# Side-chain requirements of a minibinder against an Aminobacterium DUF1659 protein

A phenylalanine on a β-strand is the landmark of this site on the DUF1659 domain-containing protein from Aminobacterium. Backbone groups available for hydrogen bonding flank it, and a nearby helix presents valine and leucine side chains.

Target sequence: MEVYIPMESRLQIRVNIGFDDNGDPVTRSLNFADVQSEAVALNVAAVSAALGGLLDYPITETRKIDTNVVE

Starting minibinder, 78 residues: DLEDDSPAAAAEYVASPVATLGNALRANGFETASEDAVEQRIRDRFSVEELSKARKGTDDDIKIDFREAVMNLLMQVQ

Folding the sequences together gives this model.
Amino acid sequence: MEVYIPMESRLQIRVNIGFDDNGDPVTRSLNFADVQSEAVALNVAAVSAALGGLLDYPITETRKIDTNVVE
Amino acid sequence: DLEDDSPAAAAEYVASPVATLGNALRANGFETASEDAVEQRIRDRFSVEELSKARKGTDDDIKIDFREAVMNLLMQVQ
Repeated sequence: MEVYIPMESRLQIRVNIGFDDNGDPVTRSLNFADVQSEAVALNVAAVSAALGGLLDYPITETRKIDTNVVE
Repeated sequence: DLEDDSPAAAAEYVASPVATLGNALRANGFETASEDAVEQRIRDRFSVEELSKARKGTDDDIKIDFREAVMNLLMQVQ
């Protein structure tokens, strides 16, 4: 039976920092390495919200990005 | 802005996000590096001018880079 072997996980927070001259949104990403692969969504969301309280920019999306080996 | 741009003001500014993010990380089951060590590494990485810009919100990229660095340093401890 095949399994995923966790390799790396990171948290990515995407924020809107304004609009360009065409009125299109300008996005930036904050990336946080070394997130535990087993971190649950509730705790990731809570950490993202705490970061949001320190940012002057609205968070548009929070991602947990996982790399796995299939064995 | 009429606020003091001294090394002491920069050091004081760094302490708040380190404590706030550290508390949130630990409350959610994450381990963190020593907050004193993180504060020192931040002050070594960013100049007083850069920290002043982050504090005043006058450079979006520096402000984002500063907060990204704080979180990453807190999480590097293992």

The binder meets the target through helix 1, the following loop and helix 4. Each round makes one swap in the template, meaning the best binder so far. All structures and binding effects are computed rather than measured, and may be mistaken.

1. Asn72Phe replaces a helix 4 residue that rests on target Phe32 and hydrogen-bonds to the backbone of Asn31 and Ala33. The swap is predicted to weaken binding greatly. No reliable pose emerges, so the explanation is tentative: the ring may be too bulky to lie against the strand.

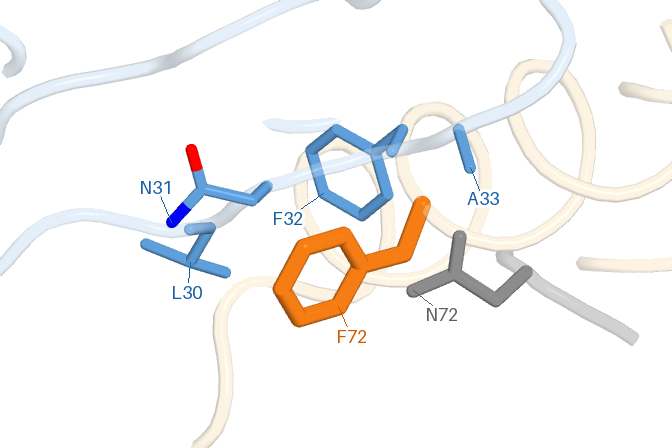
Asn72Phe, laid onto the template's pose, with the old side chain gray, the new one orange and target Leu30 to Ala33 blue. In every panel, a dashed line is a polar contact in that particular model; only those that persist from model to model count as bonds in the text.

2. Arg67Leu alters a helix 4 residue lying against target Leu55. Predicted binding is greatly improved, and the variant becomes the template. Leucine reaches target Leu51 and Leu54 as well as Leu55, while binder Asp65 gains a salt bridge to target Arg28. The leucine cluster probably prefers a nonpolar partner to a charge that is costly to remove from water.

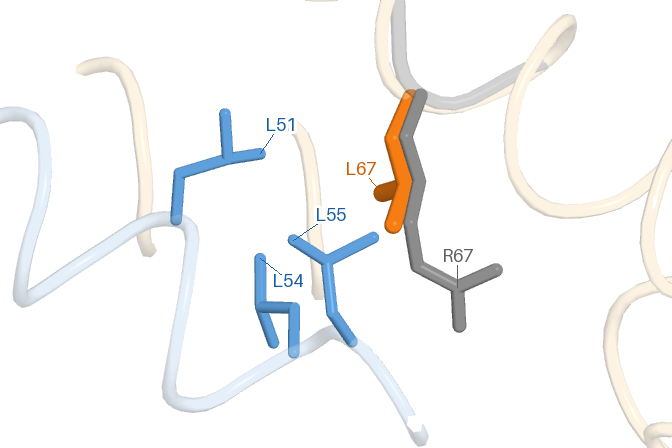
Arg67Leu beside target Leu51, Leu54 and Leu55.

3. Asn72Ile removes the amide that bonds to the target backbone on either side of Phe32. The change is predicted to be harmless, without clear benefit. Isoleucine loses those bonds but still touches target Phe32, now joined by binder Met75. The bonds therefore seem dispensable, or replaceable by packing.

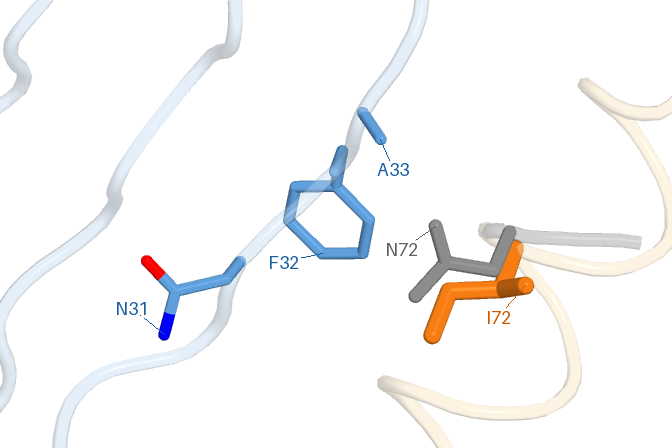
Asn72Ile with target Asn31, Phe32 and Ala33.

4. Asn28Ser shortens a helix 1 residue that touches target Asn43 and Val47 and bonds to Asn43 through its own backbone. By the model, this variant is less likely to bind. Serine preserves the Asn43 interactions but falls short of Val47, which may account for the loss.

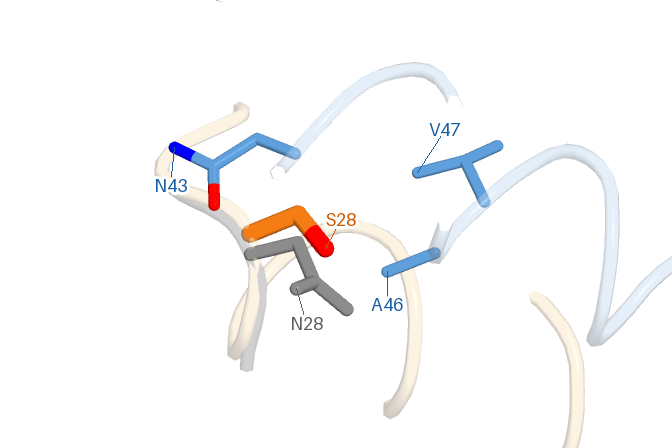
Asn28Ser near target Asn43, Ala46 and Val47.

5. Asn28Met puts a longer, nonpolar chain where asparagine spans target Asn43 and Val47. Predicted binding is sharply reduced. Methionine meets target Ala46 and Val47 but leaves Asn43, and binder Phe30, Leu67 and Met71 each lose some packing. Its length probably disturbs the fit along the target helix.

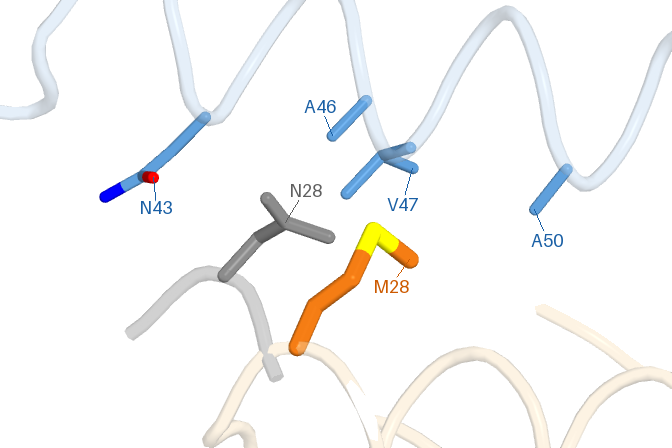
Asn28Met with target Asn43, Ala46, Val47 and Ala50.

6. Leu25Gly deletes a helix 1 side chain that leans on target Val47. This is predicted to be very harmful. Glycine holds no stable contact, the binder shifts, and its Asn28 also loses target Val47. Lost packing and a more flexible helix could both contribute.

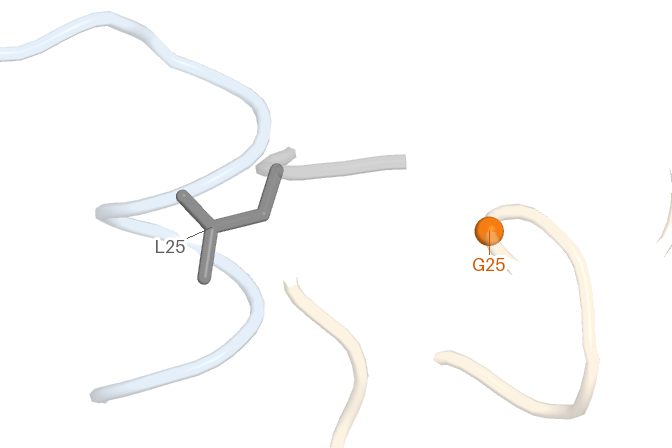
Leu25Gly, with the old binder superimposed on the new pose.

7. Glu68Gln neutralizes a helix 4 residue that lies across target Leu30 and Phe32 and bonds to the Asn31 backbone. Predicted binding is essentially unchanged. Glutamine keeps these contacts, although binder Asp65 loses its salt bridge. Shape and hydrogen bonding appear to matter more here than charge.

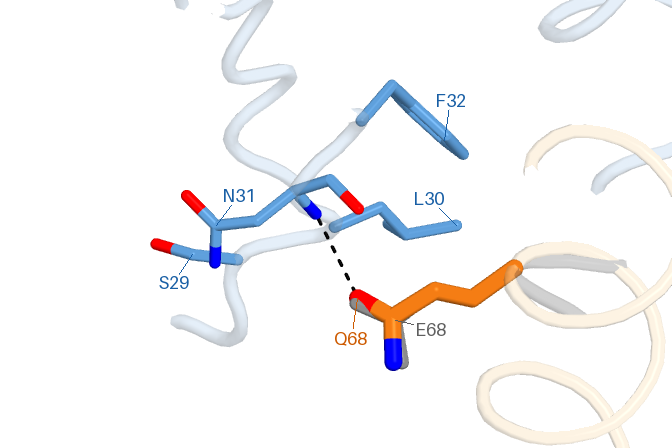
Glu68Gln alongside target Ser29 to Phe32.

8. Leu21His changes a helix 1 residue seated against target Leu51 and Leu54. The model makes binding far less likely. Histidine retains only Leu54, and the pose shifts, separating binder Leu25 from target Val47 and breaking the hydrogen bond to target Asn43. A flat, polar ring presumably fits poorly between the leucines.

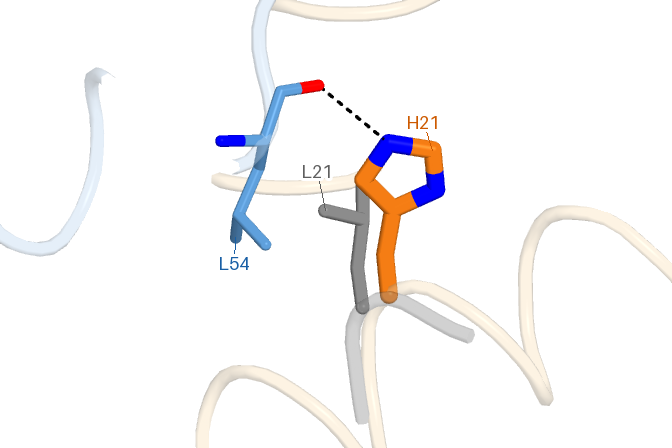
Leu21His and target Leu54, with the old binder laid onto the new pose.

9. Phe30Leu replaces the binder's loop aromatic, which in the template covers target Ala39, Asn43 and Val47. The swap is predicted to weaken binding severely. Leucine only grazes Val47, and binder Asn28 loses that contact. The ring's breadth seems necessary to fill this space.

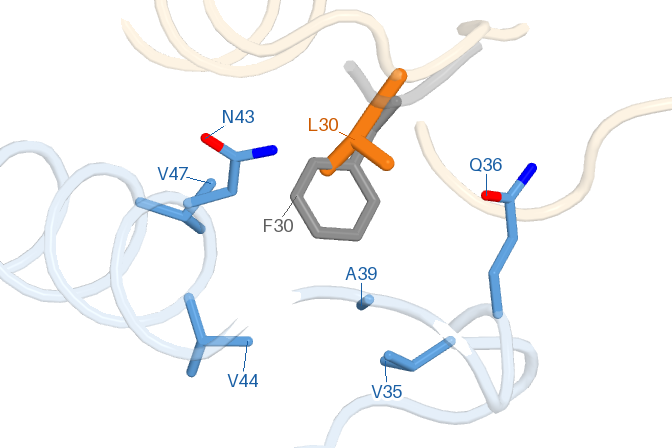
Phe30Leu among target Val35, Gln36, Ala39, Asn43, Val44 and Val47.

10. Asp60Ala trims a helix 4 residue that touches and hydrogen-bonds to target Tyr57. It is predicted to strengthen binding and joins Arg67Leu in the template. Alanine sits against target Ile17 and Tyr57, while binder Ile64 trades target Tyr57 for Val15. A small nonpolar group may suit this spot well enough to outweigh the lost bond.

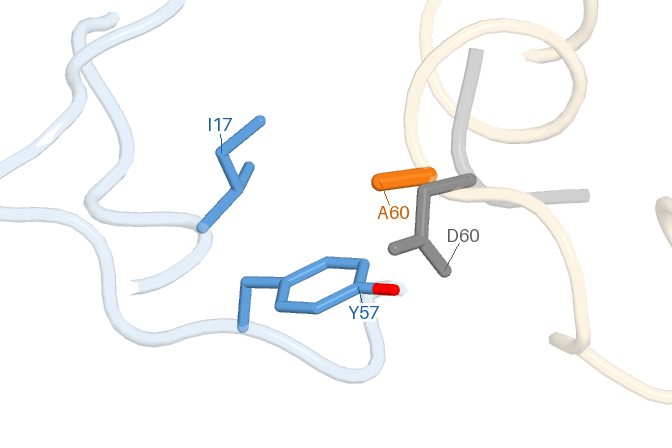
Asp60Ala beside target Ile17 and Tyr57.

11. Phe30Leu is now made in the Ala60 template, where the ring still contacts target Ala39, Asn43 and Val47. Predicted binding is again greatly reduced. Leucine scarcely reaches Val47, and a new contact between binder Leu21 and target Ala50 does not compensate. The need for the ring apparently holds in both backgrounds.

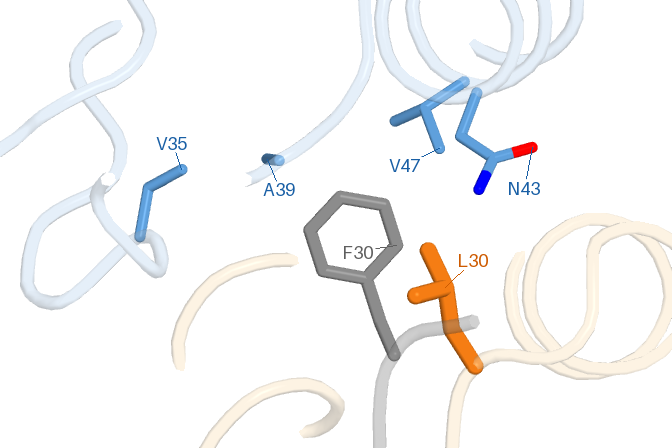
Phe30Leu with target Val35, Ala39, Asn43 and Val47.

12. Asn72Asp introduces a charge where asparagine touches target Phe32 and bonds to the neighbouring backbone. The swap is predicted to be roughly neutral. Aspartate merely brushes target Phe32 and Ala33, while binder Met75 gains contact with Phe32. As with isoleucine, the original hydrogen bonds look optional.

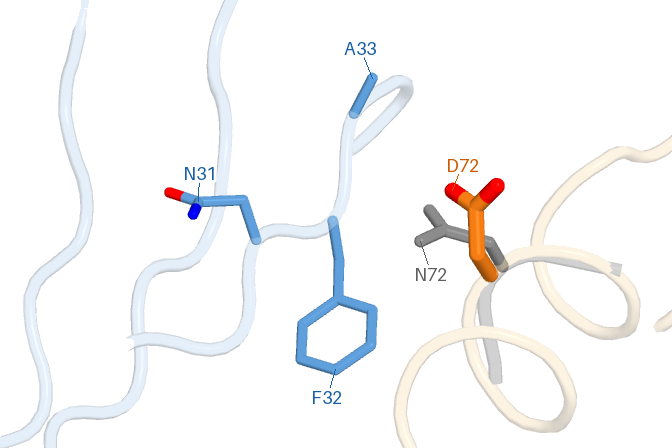
Asn72Asp near target Asn31, Phe32 and Ala33.

13. Ile64Leu moves the branch point of a helix 4 side chain resting on target Val15, Arg28 and Leu30. By the model, binding is about as likely as before. Leucine keeps the same partners, suggesting that this part of the sheet accepts either aliphatic shape.

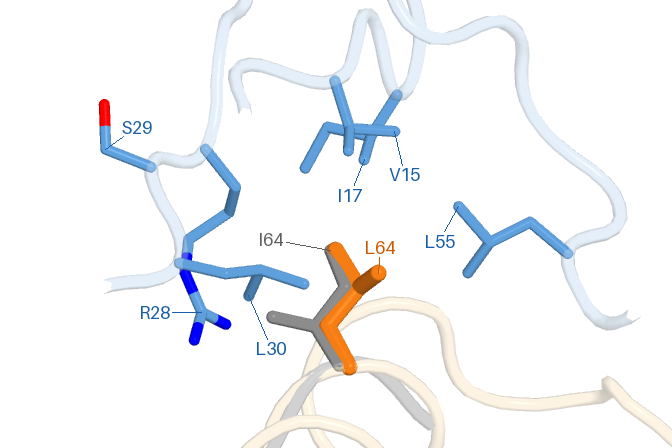
Ile64Leu amid target residues including Val15, Arg28 and Leu30.

14. Met71Arg exchanges a helix 4 residue that bridges target Phe32 and Val47. The predicted effect is strongly harmful. Arginine keeps Phe32 and bonds to the target's Ala33 backbone but leaves Val47, while binder Leu67 loses target Leu51. The new bond probably cannot repay the cost of placing a charge in the nonpolar centre.

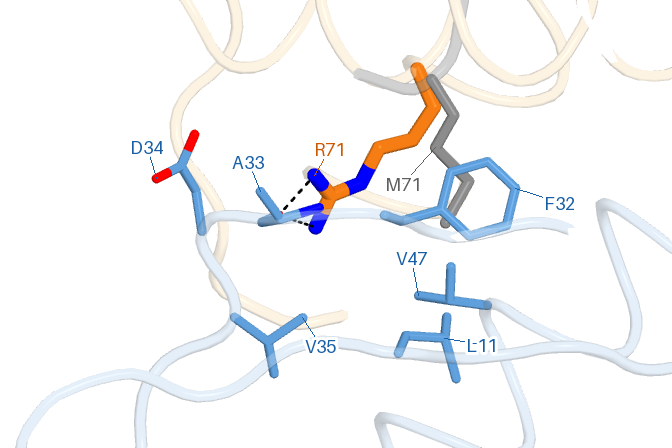
Met71Arg with nearby target residues, including Phe32, Ala33 and Val47.

15. Leu25Tyr enlarges the helix 1 side chain that rests on target Val47. Predicted binding is reduced. Tyrosine still touches Val47, but binder Asn28 and Met71 no longer do, and binder Glu68 loses target Phe32. The ring may crowd its neighbours out of position.

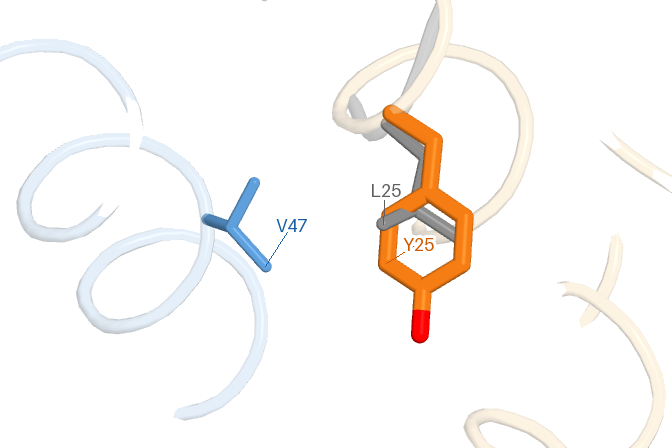
Leu25Tyr beside target Val47.

16. Lys63Trp replaces the helix 4 lysine that forms a salt bridge with target Asp56. Predicted binding hardly changes. Tryptophan hydrogen-bonds to the backbone of target Leu54, and binder Arg55 takes over the pairing with Asp56. These interactions plausibly offset the loss of the lysine.

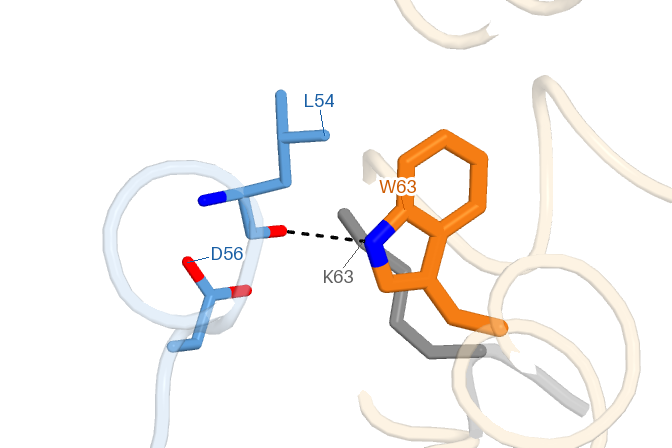
Lys63Trp with target Leu54 and Asp56.

17. Ala60Leu adds bulk where the binder's alanine meets target Ile17 and Tyr57. The swap is predicted to weaken binding. Leucine keeps both partners, while binder Ile64 loses target Val15. That same loss is tolerated with Lys63Trp, so the contacts alone do not explain the result, although space here may be limited.

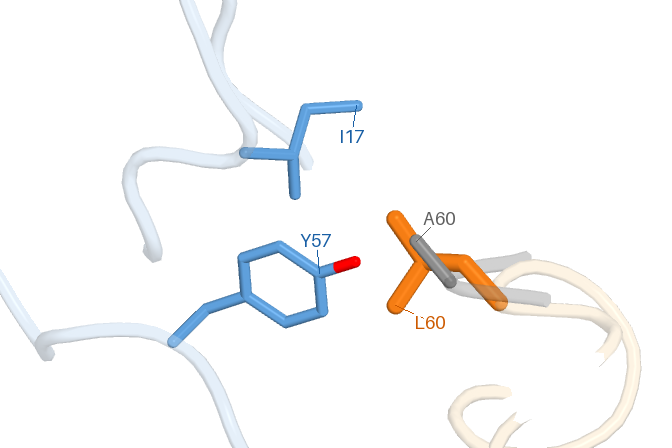
Ala60Leu beside target Ile17 and Tyr57.

The best design of the series is Asp60Ala + Arg67Leu. It is predicted to bind far better than the starting sequence, and its interface is modelled with confidence.

Final sequence: DLEDDSPAAAAEYVASPVATLGNALRANGFETASEDAVEQRIRDRFSVEELSKARKGTDADIKIDFLEAVMNLLMQVQ

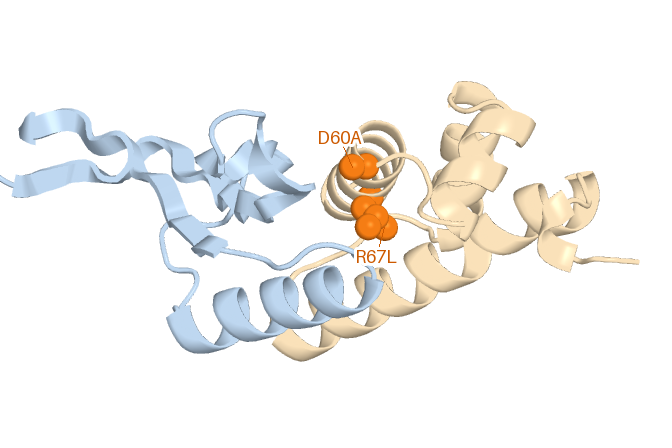
The final complex, with the target pale blue, the binder pale orange and the Asp60Ala + Arg67Leu side chains as orange spheres.

Against this target, the predictions favor closely fitted nonpolar packing. Binder leucines at 21 and 67 cover target Leu51 and Leu54, with Leu67 also reaching Leu55. Around target Val47, the preferred binder residues are a leucine at 25, an asparagine at 28 that also engages target Asn43, an aromatic ring at 30, and a methionine at 71 that extends to target Phe32. Binder position 60, facing target Ile17 and Tyr57, fares best when small and uncharged.

The model allows more freedom elsewhere in the binder, accepting lysine or tryptophan at 63, isoleucine or leucine at 64, glutamate or glutamine at 68, and asparagine, isoleucine or aspartate at 72. It disfavors arginine at 67 or 71, a polar ring at 21, smaller side chains at 25, 28 or 30, and excess bulk at 25, 28, 60 or 72.